Side-chain substitutions in a nanobody against a Burkholderia DUF1508 protein

The target was a DUF1508 domain-containing protein from Burkholderia: MDTPRYEIFEEENGRWYWELQAAEGATDGPRGTRATYSPVGFPTREEAELNLHLFDTSPSDRHGRKVLPKATLDDLIRLAADGCPDCVGVEIAPARPQAPDHDGCNWTWVAASDAAAGCVDCVREAVEALRAICNLPDPA

The starting nanobody (both chains are numbered sequentially): DVQLQESGGGLVQAGGSLRLSCAASGSTASILFMGWWRQAPGKEREFVARIYKSGRKRLADSVKGRFTISIDSAENTLALQMNRLKPEDTAVYYCFAYSRFDYWGQGTQVTVSS

The predicted pose of the binder on its target:
Amino acid sequence: MDTPRYEIFEEENGRWYWELQAAEGATDGPRGTRATYSPVGFPTREEAELNLHLFDTSPSDRHGRKVLPKATLDDLIRLAADGCPDCVGVEIAPARPQAPDHDGCNWTWVAASDAAAGCVDCVREAVEALRAICNLPDPA
Amino acid sequence: DVQLQESGGGLVQAGGSLRLSCAASGSTASILFMGWWRQAPGKEREFVARIYKSGRKRLADSVKGRFTISIDSAENTLALQMNRLKPEDTAVYYCFAYSRFDYWGQGTQVTVSS
């Protein structure tokens, strides 16, 4: 009996998420992980599936983070904001490159100074999920 | 690191209820979500439920409508209310926290007799 390696599902918020299971016995880091989790919710099942494929086929850095083009990461942050009611009409700041922090993440996010607090809090949840599993390419 | 301590397991007859608890301590500020997995004898560990800081939740199809997951933010305590228990729910239940890597509790046994 084969268990599906991934699931795509709709949550009560009307958004679609994916979950990608580790191969049997696989460990992706010092403490191990059983699954990789969708960092944001998508408006449609098809969009969630396309993002899953992107993450599954992206190269990993030495700490197990998926390496994504900056434009792709910025689009994901904006997509997360689309799911945040308090962000209507708010310009969403892009990812900001940084030297890798203590956990090896080479980007951060700083909300625009005029962004509503409710918007910032909502987007930050998705940003922290993204920072857990993806990085930018090393500078050229 | 994060330390997880489960409690509340036990023996119950089919149709009964149990409430599991999990207290988290240590570096808890970085936790993205907490949840429950279970493992029956001879089977792989399977997902039961999870909850994010925002209150966003997911439950496995096999437990929807019977189990409720919640978190007490004041106590930093995760709970799983299990109602209408079936013999198929018999398993070791593990508290789980995710902050980039998995943190697991020691497990608590739930046994549902027919």

All structures and binding effects described here were computed, not measured.

Candidate 1. Y52R and R100G were evaluated together, and this binder was predicted to bind more strongly than the starting design. In CDR2, Y52 had only grazed target E125, whereas R52 packed against target E11 and Y17 and formed a salt bridge with E11. In CDR3, G100 gave up a hydrogen bond to the backbone of target H63 and packing on R65 and A132, but also removed a positive charge from beside R65. Binder K53 gained a salt bridge to target E128. Better charge matching at either site may have helped, and the pair became the working design.

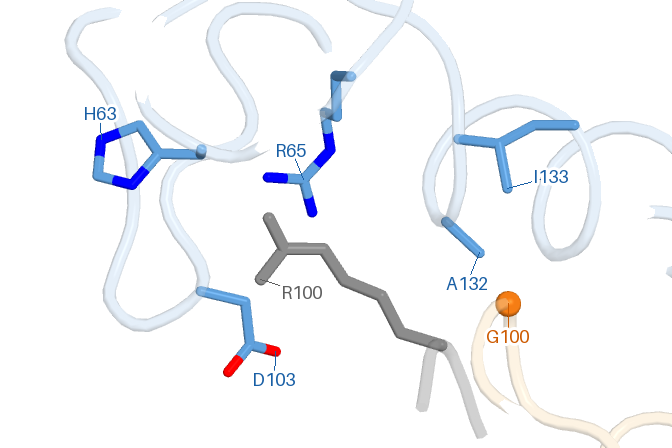
R100G near target H63, R65, A132 and I133, with the old side chain in gray, the new one in orange and target residues in blue, as in all close-ups. Dashes in these pictures mark polar contacts in a single prediction; only those that persist from model to model count as bonds in the text.

Candidate 2. S30R, F96I and D102E together seemed to help predicted binding. In CDR1, S30 had made no lasting contact, while R30 reached a salt bridge with D103 in a target loop. In CDR3, the longer E102 kept the aspartate's hydrogen bond to the backbone of target A35 and added one to Y37. I96 lost the phenylalanine's faint touch on Y37. The new polar contacts were the likeliest explanation, though their shares could not be separated. All three substitutions were carried forward.

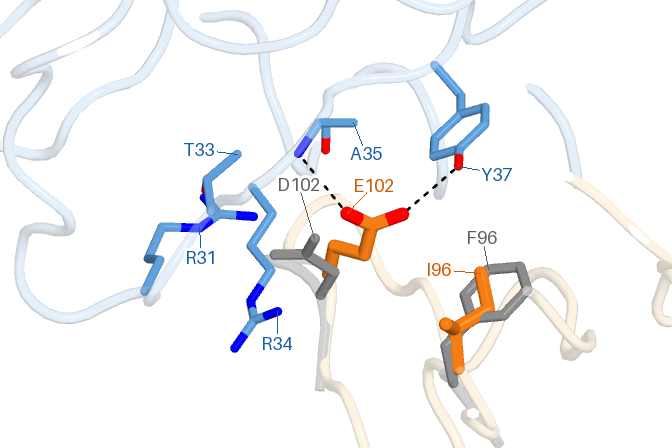
D102E and F96I, with target R31, T33, R34, A35 and Y37.

Candidate 3. For S54V with F101S, the predicted outcome was a large loss of affinity, and no reliable binding pose emerged. S54 in CDR2 had only brushed target E125, and F101 in CDR3 had only brushed target D28. Such slight contacts did not explain the loss, and the working design was unchanged.

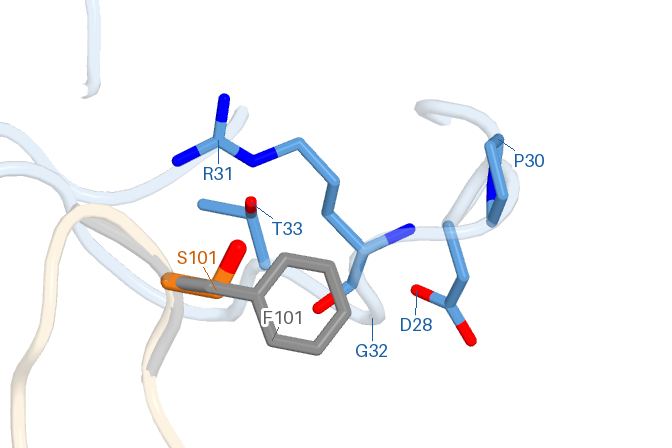
F101S overlaid on the earlier design's pose, near target D28, P30 and R31.

Candidate 4. The binder bearing R30K and R56T was predicted to hold the target far less well than the working design. K30 preserved the salt bridge to target D103. In CDR2, R56 had packed along target E11, E12 and N13, paired its charge with E11 and hydrogen-bonded to Y17. The short, neutral T56 kept only the packing on E11 and N13. This suggested that position 56 needed length and charge, and that new contacts elsewhere, including a salt bridge from binder E102 to target R34, did not compensate. Neither substitution was kept.

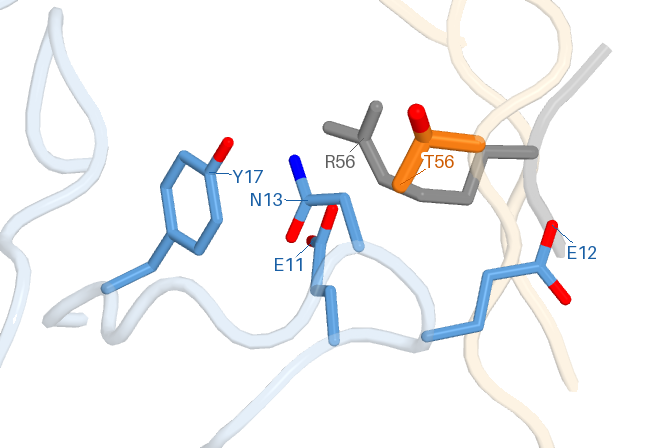
R56T, with target E11, E12, N13 and Y17.

Candidate 5. With F33L, S54L and S99G, the binder was predicted to bind much more weakly than the working design, and it could not be placed with confidence. F33 in CDR1 had packed against Y37 on a target strand, while S54 and S99 had lightly touched target E125 and A132, respectively. Leucine at 33 removed an aromatic face, and glycine may have loosened CDR3, but neither effect was isolated. The set was dropped.

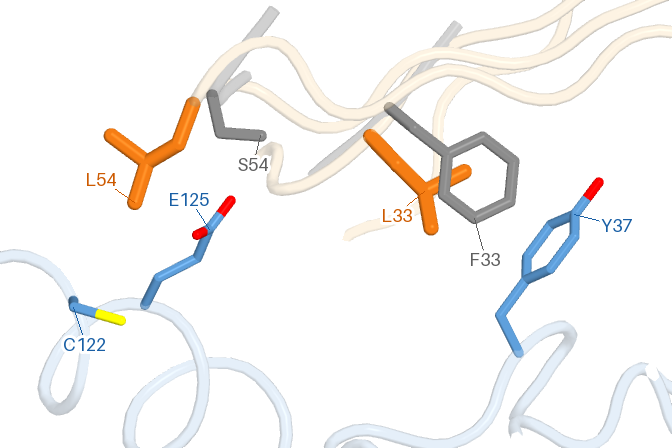
F33L and S54L, with target Y37, C122 and E125.

Candidate 6. The combination of F33Y, R52M and Y98D appeared to hurt predicted binding severely, leaving no dependable pose. Y98 in CDR3 had packed on target T36 and Y37 and hydrogen-bonded to the Y37 backbone, a role that a short, charged aspartate would struggle to fill. Methionine could not reproduce the salt bridge from R52 to target E11, and Y33 added a hydroxyl to a ring that had rested on Y37. Any of these might have contributed, and none was retained.

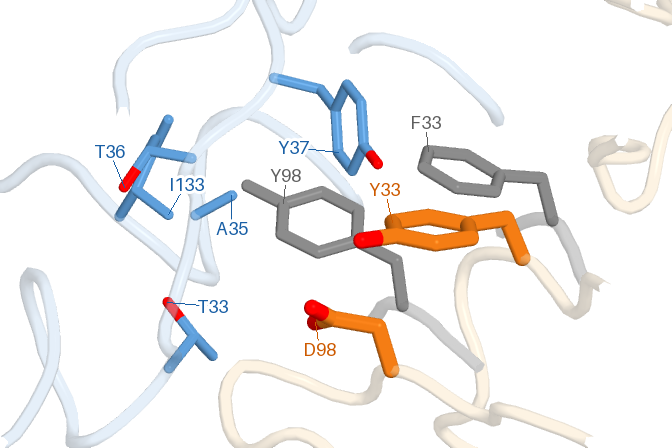
Y98D and F33Y, with target A35, T36, Y37 and I133.

Candidate 7. For L32F, R50V and K57N, the prediction was a steep fall in affinity, with no convincing placement on the target. L32 in CDR1 had packed against A129 on a target helix, where a bulkier ring might not fit. In CDR2, R50 had lain against target F9, which valine might be too short to reach, and K57 had only skimmed target E12. The working design stayed as it was.

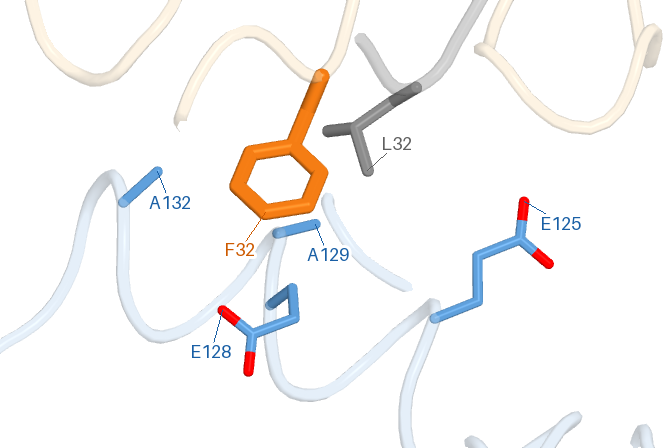
L32F, with target E125, E128, A129 and A132.

Candidate 8. The binder carrying S54V, S99T and F101S was predicted to hold the target better than the working design. V54 packed against target E125, which serine had only brushed. T99 remained in light contact with target A132, and S101 made no persistent contact. This candidate differed from candidate 3 only by S99T, so threonine made the difference in that background, although its contacts did not show why. Its branched side chain may have steadied CDR3. All three substitutions entered the working design.

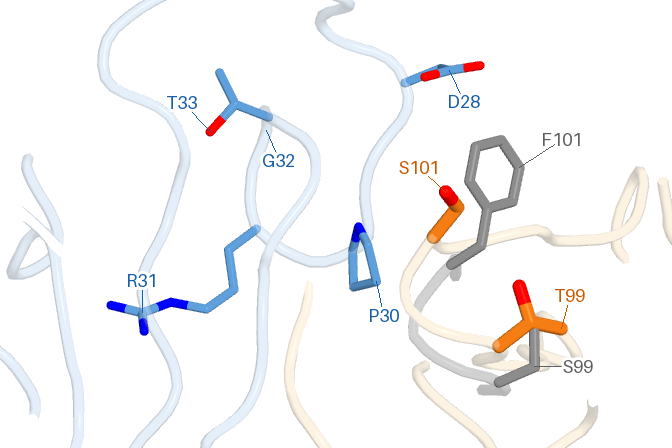
F101S and S99T, with target D28, P30, R31, G32 and T33.

Candidate 9. R52T and E102L were evaluated next, giving a binder predicted to bind far more weakly than the working design. T52 hydrogen-bonded to target E125 but lost the arginine's contacts with E11 and Y17, and binder R56 also lost its packing on E11 and E12. E102 had packed on target P30, R34, A35 and Y37 and hydrogen-bonded to the last three. L102, whose side chain cannot form hydrogen bonds, only grazed that stretch. Both CDR2 and CDR3 thus seemed to lose anchorage, and the pair was discarded.

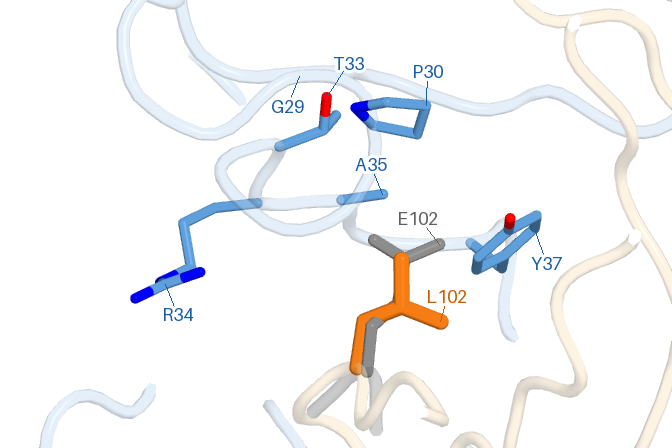
E102L, with target P30, T33, R34, A35 and Y37.

Candidate 10. F33M, V54N and R56L together appeared to weaken predicted binding greatly. M33 still packed on target Y37, while N54 retained only a faint touch on E125. L56 packed against target E11, E12, N13 and Y17, but lacked the arginine's salt bridges to E11 and E125 and its hydrogen bond to Y17. Binder R52 also lost its packing on E11, though R50 gained a salt bridge there. As in candidate 4, packing at 56 seemed a poor replacement for charge. The substitutions were not adopted.

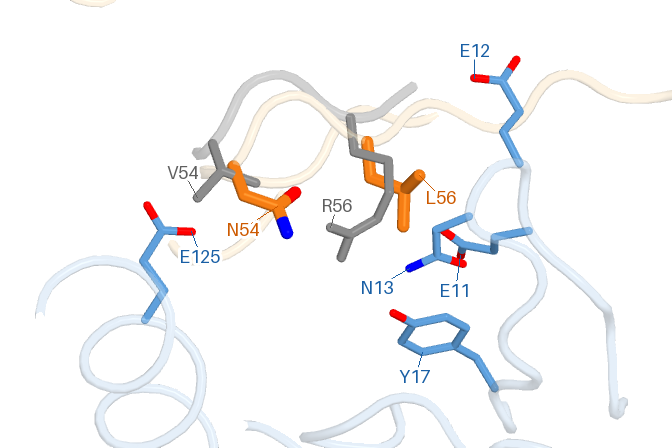
R56L and V54N, with target E11, E12, N13, Y17 and E125.

Candidate 11. For R30G with G100K, the computed outcome was a large drop in affinity and no trustworthy pose. Glycine at 30 removed the side chain that had paired with target D103. Lysine at 100 restored bulk and positive charge where glycine had sat lightly against target A132 and I133, and where the original arginine had been near target R65. Crowding, repulsion or the missing salt bridge could each have mattered. The working design was retained.

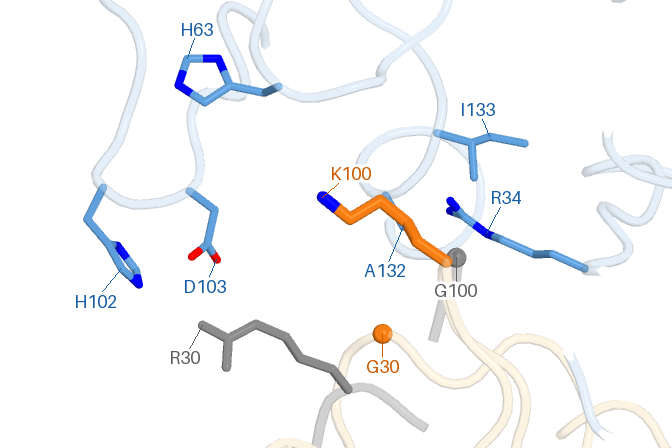
G100K and R30G, with target R34, H63, D103, A132 and I133.

Candidate 12. The binder bearing R30S, R52S and I96F was expected to hold the target much less well than the working design. S30 lost the salt bridge to target D103, and F96 traded the isoleucine's packing on target P30 for a glancing contact with Y37. Like threonine before it, S52 hydrogen-bonded to target E125 instead of engaging E11 and Y17, and binder R56 lost its packing on E11, E12 and N13. The repeated pattern suggested that R52 helped to seat R56. None of the three was kept.

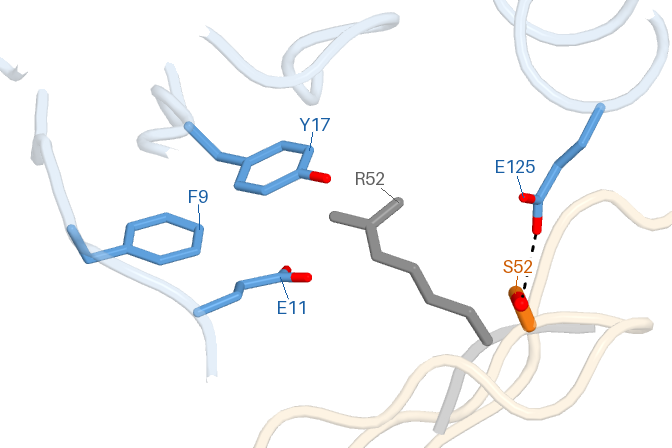
R52S, with target F9, E11, Y17 and E125.

Candidate 13. With L32I, R58L and Y98N, the binder was predicted to bind far more weakly than the working design and had no well-defined pose. L32 had packed on target E128 and A129, R58 in CDR2 on target F9, and Y98 on target T36 and Y37. Isoleucine altered the branching at 32, leucine shortened and neutralized 58, and asparagine removed the ring at 98. The cause could not be narrowed down, and the set was dropped.

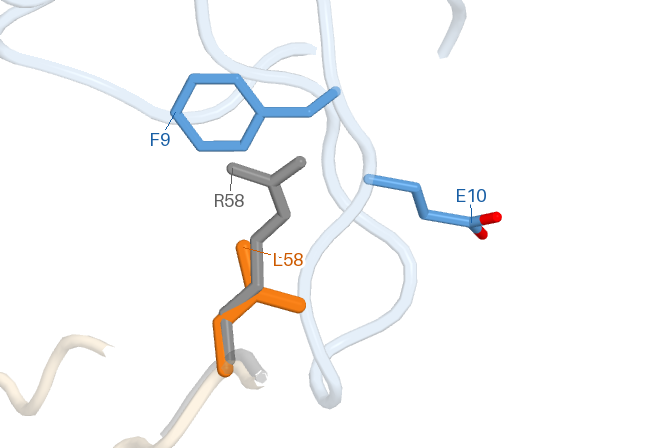
R58L overlaid on the earlier design's pose, beside target F9 and E10.

Candidate 14. R50M, R58K and Y98A together seemed to damage predicted binding badly, and no credible pose was found. Both arginines had packed on target F9. Methionine and lysine are also long, but lack the flat guanidinium group that can stack on an aromatic ring. Alanine at 98 left little to cover target T36 and Y37. Either patch might have suffered, and the working design did not change.

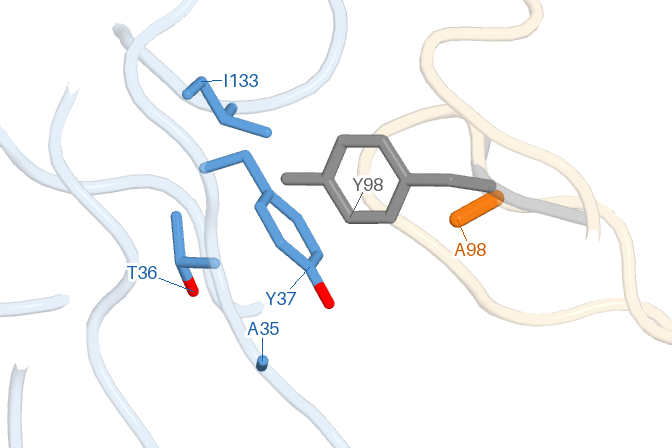
Y98A, with target A35, T36, Y37 and I133.

Candidate 15. For R30S, R52Y and I96F, all returns to starting residues, the predicted outcome was a major loss of affinity with an uncertain pose. The reversions removed the side chains that had formed salt bridges with target D103 and E11 and packed on target P30. Only position 52 differed from candidate 12, so tyrosine, like serine, failed to stand in for arginine in this background. The reversions were not kept.

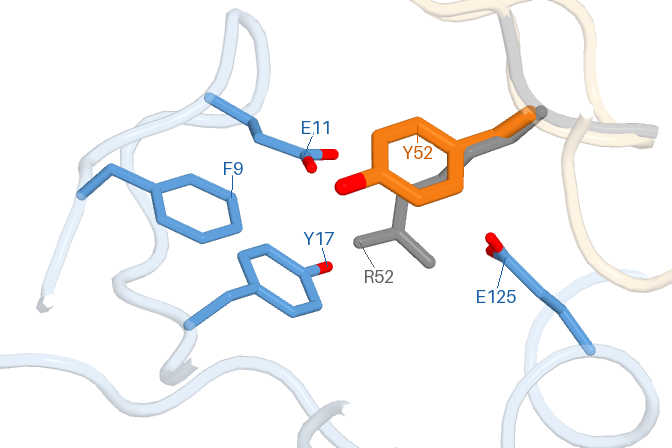
R52Y overlaid on the earlier design's pose, with target F9, E11, Y17 and E125.

Candidate 16. The binder carrying R58F and Y98R was predicted to hold the target far worse than the working design, and its position could not be established. Phenylalanine at 58 offered a ring to target F9 but gave up charge and reach. Arginine at 98 replaced the ring that had covered target T36 and Y37. Every replacement of Y98 had accompanied a large predicted loss, which suggested that the tyrosine mattered, although it was never changed alone. The pair was set aside.

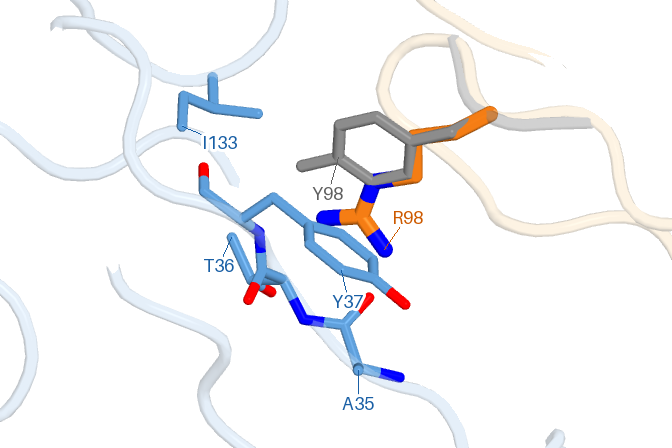
Y98R overlaid on the earlier design's pose, with target A35, T36, Y37 and I133.

Candidate 8 was the best design overall, with a confidently modelled interface and predicted binding far stronger than at the start. It carried S30R, Y52R, S54V, F96I, S99T, R100G, F101S and D102E.

Its sequence was: DVQLQESGGGLVQAGGSLRLSCAASGSTARILFMGWWRQAPGKEREFVARIRKVGRKRLADSVKGRFTISIDSAENTLALQMNRLKPEDTAVYYCIAYTGSEYWGQGTQVTVSS

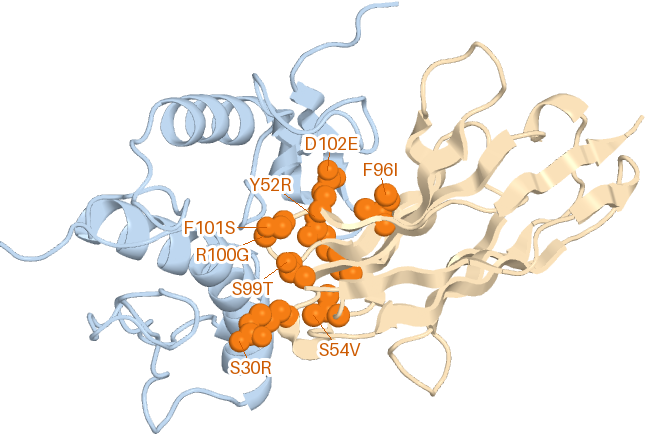
The whole final complex, with the target in pale blue, the binder in pale orange and the side chains that differ from the start as orange spheres.

The predictions favored long, positively charged side chains facing this target's acidic residues: binder R52 and R56 at target E11 and Y17, with R56 also reaching E125, K53 at E128, and R30 at D103, where lysine made the same salt bridge. Binder R50 and R58 lay against target F9. Around target Y37, the favored residues were aromatic F33 and Y98, together with E102, which hydrogen-bonded along the R34 to Y37 stretch. Aliphatic side chains supplied further packing, with L32 and V54 on the target helix and I96 on target P30, joined there by framework W37, R45 and W104. The small CDR3 residues T99, G100 and S101 made little contact, yet threonine was needed at 99 for V54 and S101 to be tolerated where serine had failed.

The predictions argued against short or neutral residues at 52 and 56, removal of the ring at 98, a hydrophobic residue at 102 and a long positive side chain at 100. Because substitutions were tested in groups, these preferences remained inferences, best supported where the same contacts were lost repeatedly.